Client: A lone histidine sits in a loop between helices on my target, a DNA-binding protein from an uncultured Caudovirales phage. What does an antibody Fv need at the site around it?

Target: MISLDAKRIVKRFGGRIELWRRLSANGQHISVKTIEKWMERNSIPSARLLILMDLAKKEKLPLDLDEYTIKSK

Starting Fv: VH: EVQLVESGGDLVKPGGSLKLSCAASGFTFGSYDMSWVRQTPDKRLEWVATISDKSLFIYYPDSVKGRFTISRDNAKNTLYLQMSSLKSEDSAMYYCARESKGHDIPFAYWGQGTLVTVSA VL: DIVMTQSPSSLTVTAGEKVTMSCTSSQSLYDDEKQKNLLTWYQQKPGQPPKVLIYWASNRDSGVPDRFTGSGSGTDFTLTISSVQAEDLAVYYCQNSFGETLTFGGGTKLELK

Consultant: All the structures here are computed, and every effect on binding is inferred from those models, not measured. H: and L: mark heavy- and light-chain residues, numbered sequentially along each chain, while target residues have no prefix. Each round is compared with the parent, the best design so far.

Client: What does L:K34Q do in CDR-L1?

Consultant: Predicted affinity increases, making this the parent. The lysine only grazes Ser31 and Thr34, whereas glutamine hydrogen-bonds to Thr34 and Lys37. H:Asp104 also gains a salt bridge to Lys37, perhaps helped by the removal of a nearby positive charge.

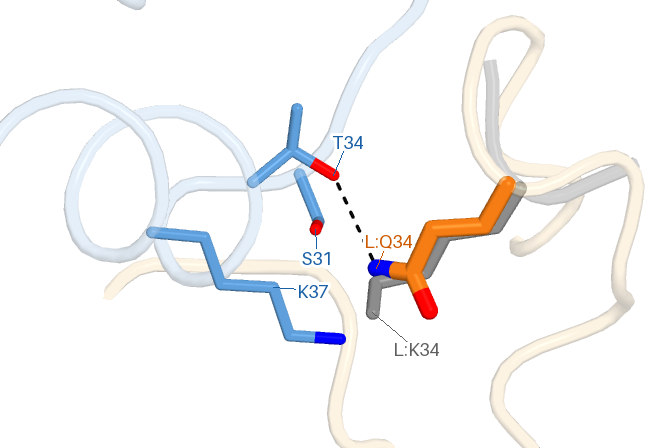
L:K34Q beside Ser31, Thr34 and Lys37, with the old side chain gray, the new one orange and target residues blue. Dashes in these pictures mark polar contacts in a single prediction; only those that persist from model to model count as bonds in the text.

Client: And H:F57E in CDR-H2 with H:H103Y in CDR-H3?

Consultant: The pair is predicted to be advantageous and is carried forward. H:Phe57 rests against Arg16 and Met39; glutamate lies against Gly15 and Arg16, pairing with the arginine's charge and hydrogen-bonding to its backbone. H:His103 hardly reaches Lys33, while tyrosine contacts Glu36 and Glu40. H:Asp33 gains a salt bridge to Arg16, though hydrogen bonds from H:Tyr59 to Glu36 and L:Gln34 to Lys37 disappear. This round cannot divide the credit.

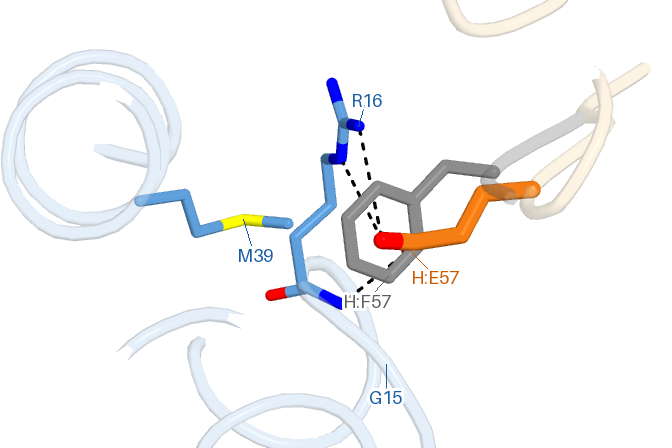
H:F57E near Gly15, Arg16 and Met39, with the old binder overlaid on the new pose.

Client: How about H:Y103V with H:P106K, both in CDR-H3?

Consultant: Predicted affinity decreases sharply. Valine touches Lys33 instead of Glu36 and Glu40, and the new lysine loses proline's contact with Lys33, possibly through repulsion. The salt bridges from H:Glu57 to Arg16 and H:Asp104 to Lys37 also break.

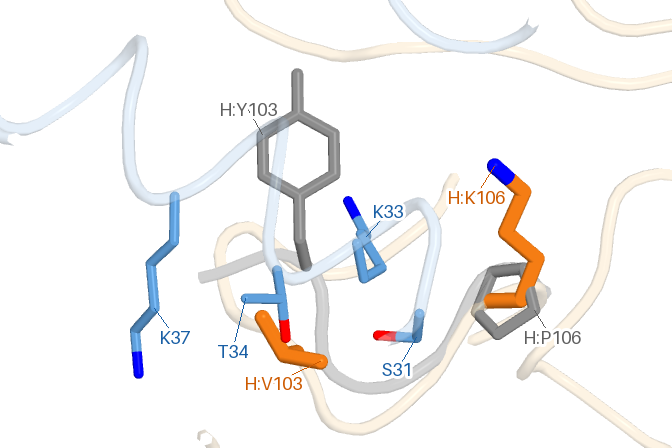
H:Y103V and H:P106K near Lys33 and Lys37, with the old binder overlaid on the new pose.

Client: What about the reversion H:E57F?

Consultant: It is predicted to be harmful. Phenylalanine touches only Met39, giving up glutamate's bonds to Arg16, and H:Asp33 loses its salt bridge there too. This isolates the glutamate's benefit and suggests that Arg16 prefers an acidic partner here.

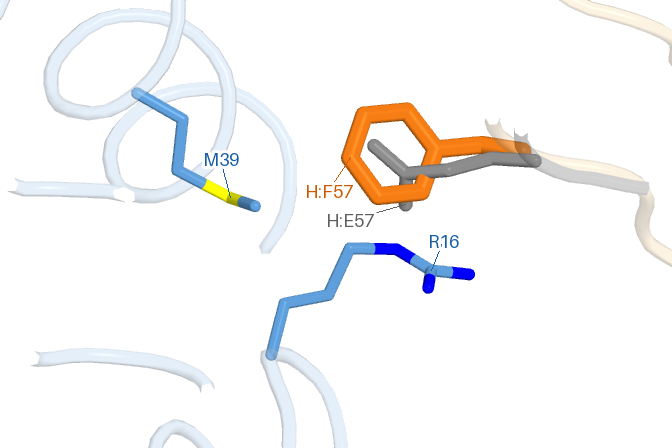
H:E57F near Arg16 and Met39, with the old binder overlaid on the new pose.

Client: How does H:D104W in CDR-H3 fare with L:D32E in CDR-L1?

Consultant: Together they are predicted to be very damaging. Tryptophan lies against Lys33, Thr34 and Lys37 but cannot replace aspartate's salt bridge to Lys37. L:Glu32 keeps the same contacts with His29, so the heavy-chain substitution is the likelier cause, though it is not isolated.

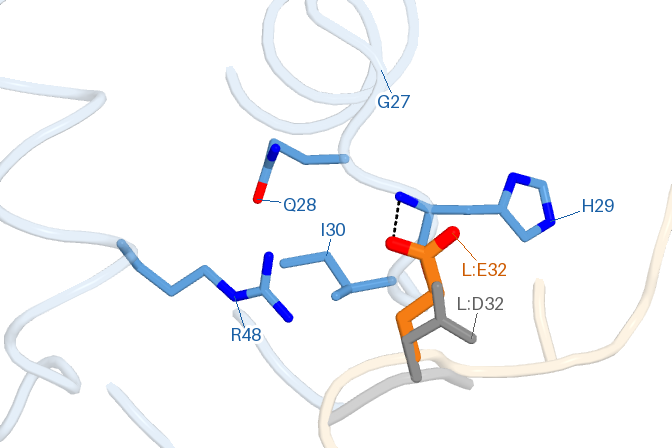
L:D32E near His29, Ile30 and Arg48.

Client: And L:Y30W in CDR-L1?

Consultant: It is predicted to be harmless but brings no gain, so the parent stays. Both residues hydrogen-bond to His29 through their backbone, which probably makes the side chain secondary.

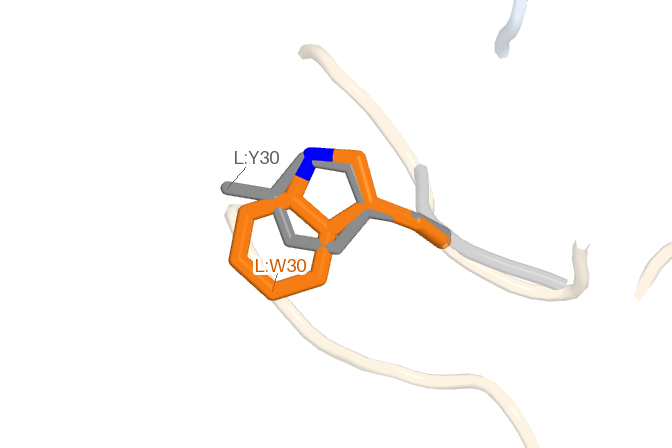
L:Y30W, with no target residue close enough to draw.

Client: What happens with H:E57G?

Consultant: Predicted affinity decreases greatly. Glycine has no side chain to pair with Arg16 and makes no stable contact. The binding pose shifts, with H:Asp33 switching from Arg16 to Lys33, so the glutamate may help orient the heavy chain.

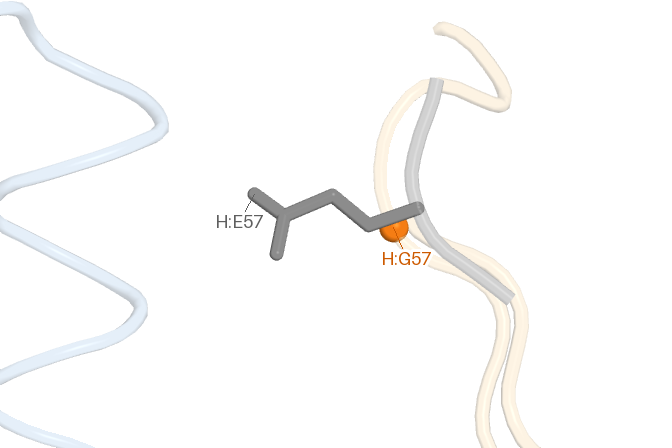
H:E57G, with the old binder overlaid on the new pose and no target residue close enough to draw.

Client: What does L:D31F do in CDR-L1?

Consultant: It is predicted to be severely harmful. Aspartate sits against Ile30 and hydrogen-bonds to Thr34 and to both the backbone and side chain of Ser31. With phenylalanine, the complex cannot be modelled reliably. Presumably a bulky ring is a poor match for these hydrogen-bond donors.

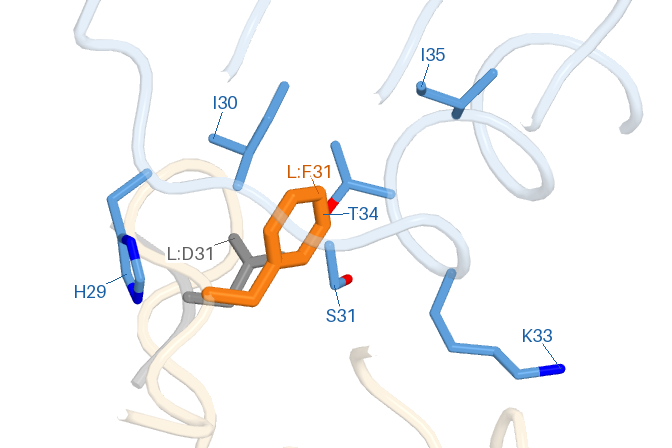
L:D31F overlaid on the parent's pose, near Ile30, Ser31 and Thr34.

Client: And L:F98N in CDR-L3?

Consultant: There is a large decrease in predicted affinity. Phenylalanine nestles against Trp20, His29, Ile30 and Ser31; of these, asparagine reaches only Ser31. The backbone hydrogen bond with Val32 survives, which points to lost nonpolar packing as the cost.

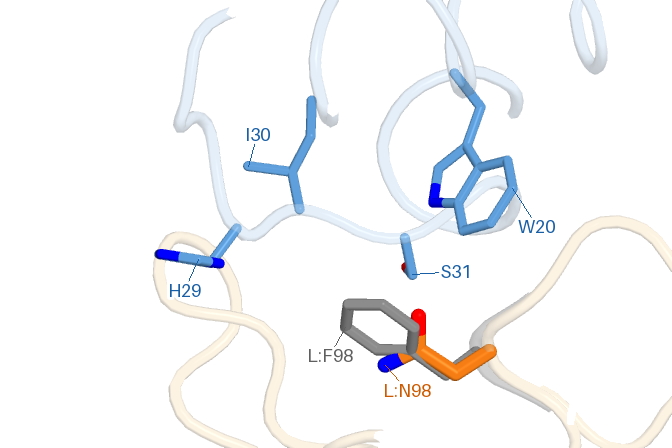
L:F98N beside Trp20, His29, Ile30 and Ser31.

Client: How about H:E99L in CDR-H3 with L:L38F in CDR-L1?

Consultant: That combination is predicted to be damaging. H:Leu99 escapes the glutamate's like-charge neighbor, Glu36, but forfeits its salt bridge to Lys33. L:Phe38 touches Ser31 and Lys33 as leucine does. H:Pro106 and L:Ser97 also lose contact with Lys33, so a looser hold on that lysine may be responsible.

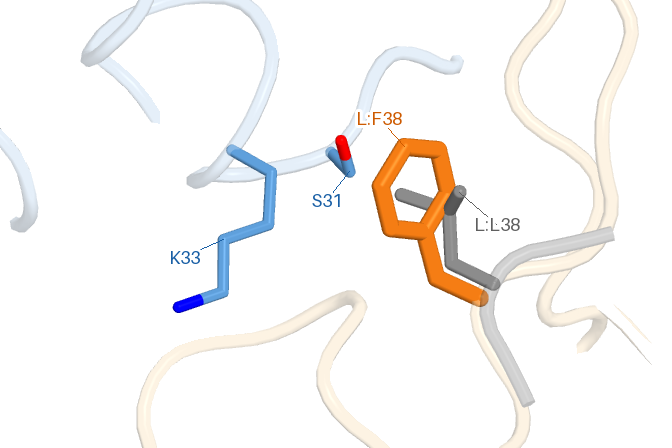
L:L38F beside Ser31 and Lys33.

Client: What comes of L:D31L in CDR-L1 with L:S97P in CDR-L3?

Consultant: Predicted affinity decreases steeply, and no dependable pose emerges. Leucine's side chain cannot make aspartate's hydrogen bonds to Ser31 and Thr34, and proline might distort the loop where serine meets Lys33. Either substitution could contribute.

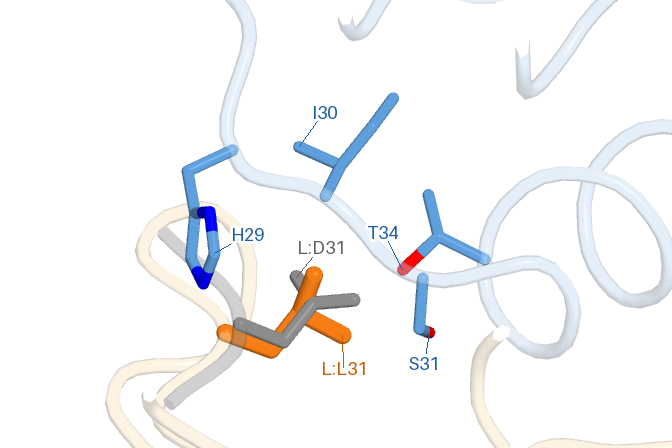
L:D31L overlaid on the parent's pose, near Ile30, Ser31 and Thr34.

Client: And L:F98M?

Consultant: It is predicted to be very harmful. Methionine retains the contacts with His29, Ile30, Ser31 and Val32 but misses Trp20, and the heavy chain loses contacts with Arg16. Both replacements here lose Trp20, suggesting that the aromatic ring supplies more than hydrophobicity alone.

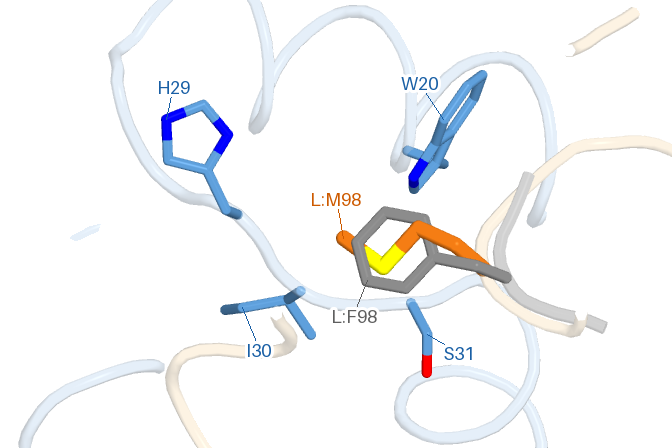
L:F98M beside Trp20, His29, Ile30 and Ser31.

Client: What about L:Y30L together with L:L38F?

Consultant: They are predicted to be tolerated, without displacing the parent. L:Leu30 loses the backbone hydrogen bond and only brushes His29, while L:Phe38 keeps the contacts with Ser31 and Lys33. This hints that H:E99L is the costly half of the earlier pair.

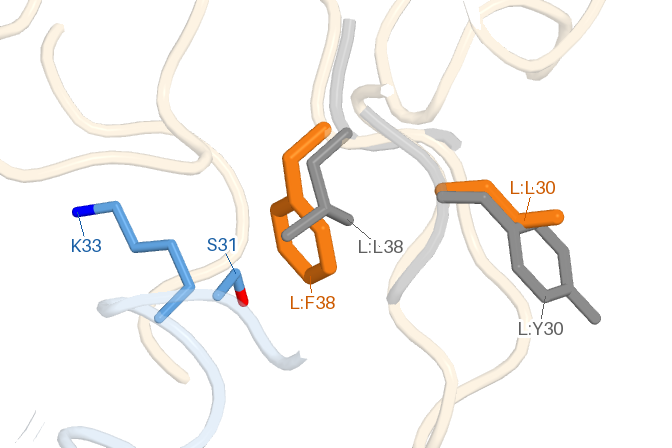
L:L38F and L:Y30L, shown with Ser31 and Lys33.

Client: How do H:E99D in CDR-H3 and L:G99L in CDR-L3 fare together?

Consultant: The pair is predicted to be highly damaging. Aspartate keeps glutamate's charge but loses the salt bridge to Lys33, perhaps because it is shorter. L:Gly99 is only faintly in contact with Trp20 and Val32, whereas leucine presses against Trp20. Around Arg16, L:Glu100 gains a salt bridge while H:Asp33 loses its own, and H:Glu57 no longer hydrogen-bonds to the arginine's backbone. The shorter acid, the added bulk or both may unsettle the interface.

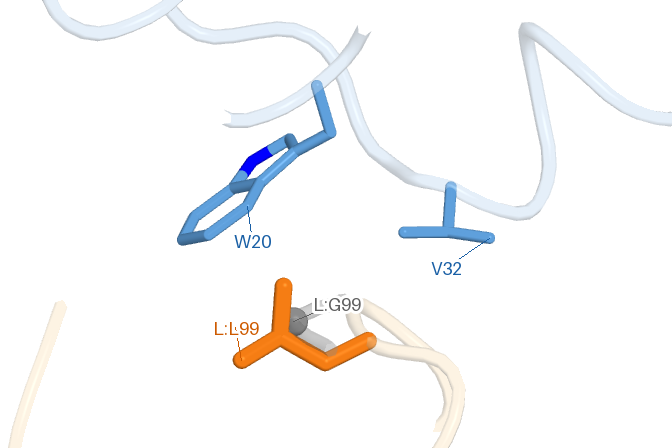
L:G99L beside Trp20 and Val32.

Client: And L:S28R with L:L38D, both in CDR-L1?

Consultant: Predicted affinity is about unchanged, so the parent stays. Arginine leans on His29 in place of serine's backbone hydrogen bond. Aspartate adds a hydrogen bond to Ser31 and a salt bridge to Lys33, but H:Glu99 loses its own bridge to that lysine. The gains and losses may cancel.

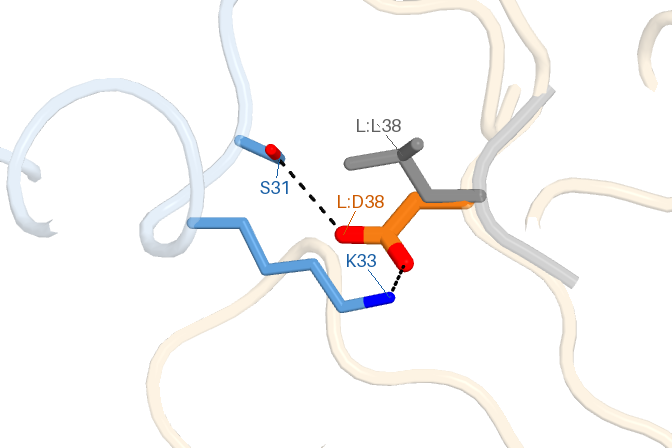
L:L38D beside Ser31 and Lys33.

Client: What happens with L:D31T?

Consultant: It is predicted to be severely damaging. The models give no trustworthy pose, so no new contacts can be set against aspartate's hydrogen bonds to Ser31 and Thr34. Threonine is small and polar, yet it fares like phenylalanine, which suggests that this spot needs the carboxylate itself.

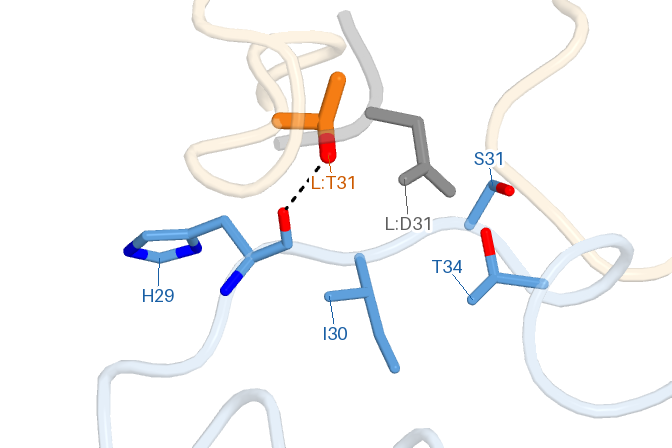
L:D31T near His29, Ile30, Ser31 and Thr34.

Client: How about H:Y59A in CDR-H2 with L:E33G in CDR-L1?

Consultant: Predicted affinity decreases. Alanine gives up tyrosine's contacts with Arg16 and Ile17. L:Glu33 lies against Thr34, Trp38 and Pro45, hydrogen-bonds to Trp38 and forms a salt bridge with Arg48, whereas glycine merely skims the target. Both substitutions strip away contacts, so either could account for the loss.

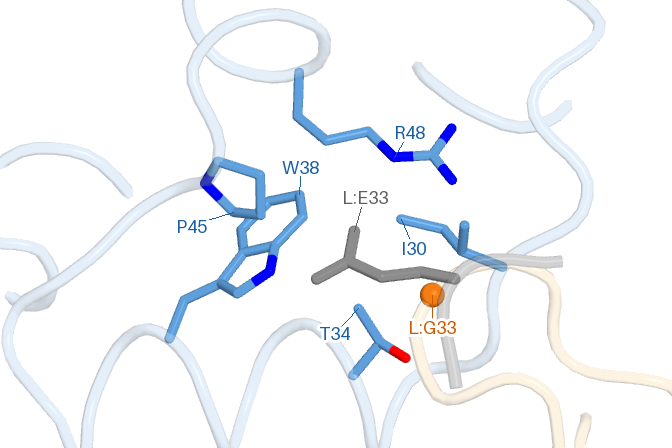
L:E33G near Thr34, Trp38, Pro45 and Arg48.

Client: And L:L38Q?

Consultant: It is predicted to be helpful, and this design becomes the parent. Glutamine touches Ser31 and Lys33 just as leucine does, and L:Asp31 now also rests against Ser31. A neutral polar side chain may suit these polar neighbors, but the contacts do not clearly explain the gain.

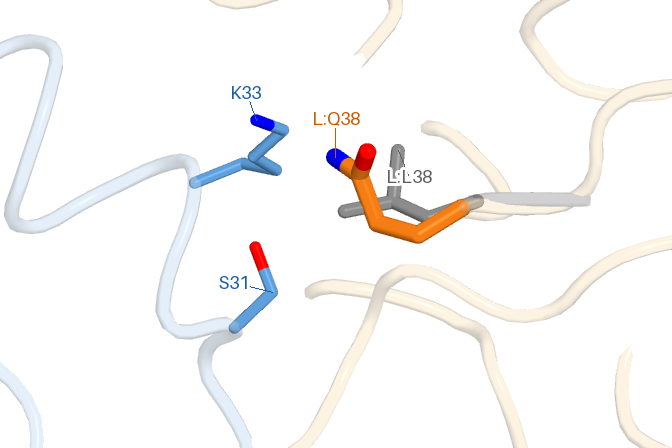
L:L38Q beside Ser31 and Lys33.

Client: Which design comes out best overall?

Consultant: The one carrying H:F57E, H:H103Y, L:K34Q and L:L38Q. Its predicted binding is far better than that of the starting Fv, and its interface is modelled with confidence.

Final Fv: VH: EVQLVESGGDLVKPGGSLKLSCAASGFTFGSYDMSWVRQTPDKRLEWVATISDKSLEIYYPDSVKGRFTISRDNAKNTLYLQMSSLKSEDSAMYYCARESKGYDIPFAYWGQGTLVTVSA VL: DIVMTQSPSSLTVTAGEKVTMSCTSSQSLYDDEQQKNQLTWYQQKPGQPPKVLIYWASNRDSGVPDRFTGSGSGTDFTLTISSVQAEDLAVYYCQNSFGETLTFGGGTKLELK

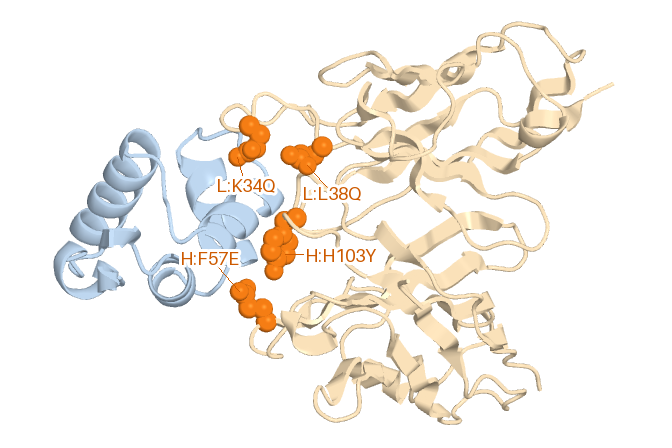
The whole final complex, with the target pale blue, the binder pale orange and the side chains that differ from the start as orange spheres.

Client: So what does this target want from a binder?

Consultant: The predictions favor two light-chain anchors at the His29 loop: an aspartate at L:31 to hydrogen-bond with Ser31 and Thr34, and a phenylalanine at L:98 to span that loop and Trp20. They also favor acidic partners for the target's basic residues. The clearest case is H:Glu57 with Arg16, while paired substitutions suggest keeping H:Glu99 for Lys33, H:Asp104 for Lys37 and L:Glu33 for Arg48. The tyrosines at H:59 and H:103 add packing, though neither is tested alone. Neutral, polar glutamine is favored at L:34 and L:38, and L:28 and L:30 appear to leave room for variation.

The predictions argue against replacing either anchor, even with a polar threonine at L:31 or a hydrophobic methionine at L:98. They likewise disfavor a lysine at L:34 near Lys37, and designs that remove or shorten the acidic side chains reaching the target's lysines and arginines.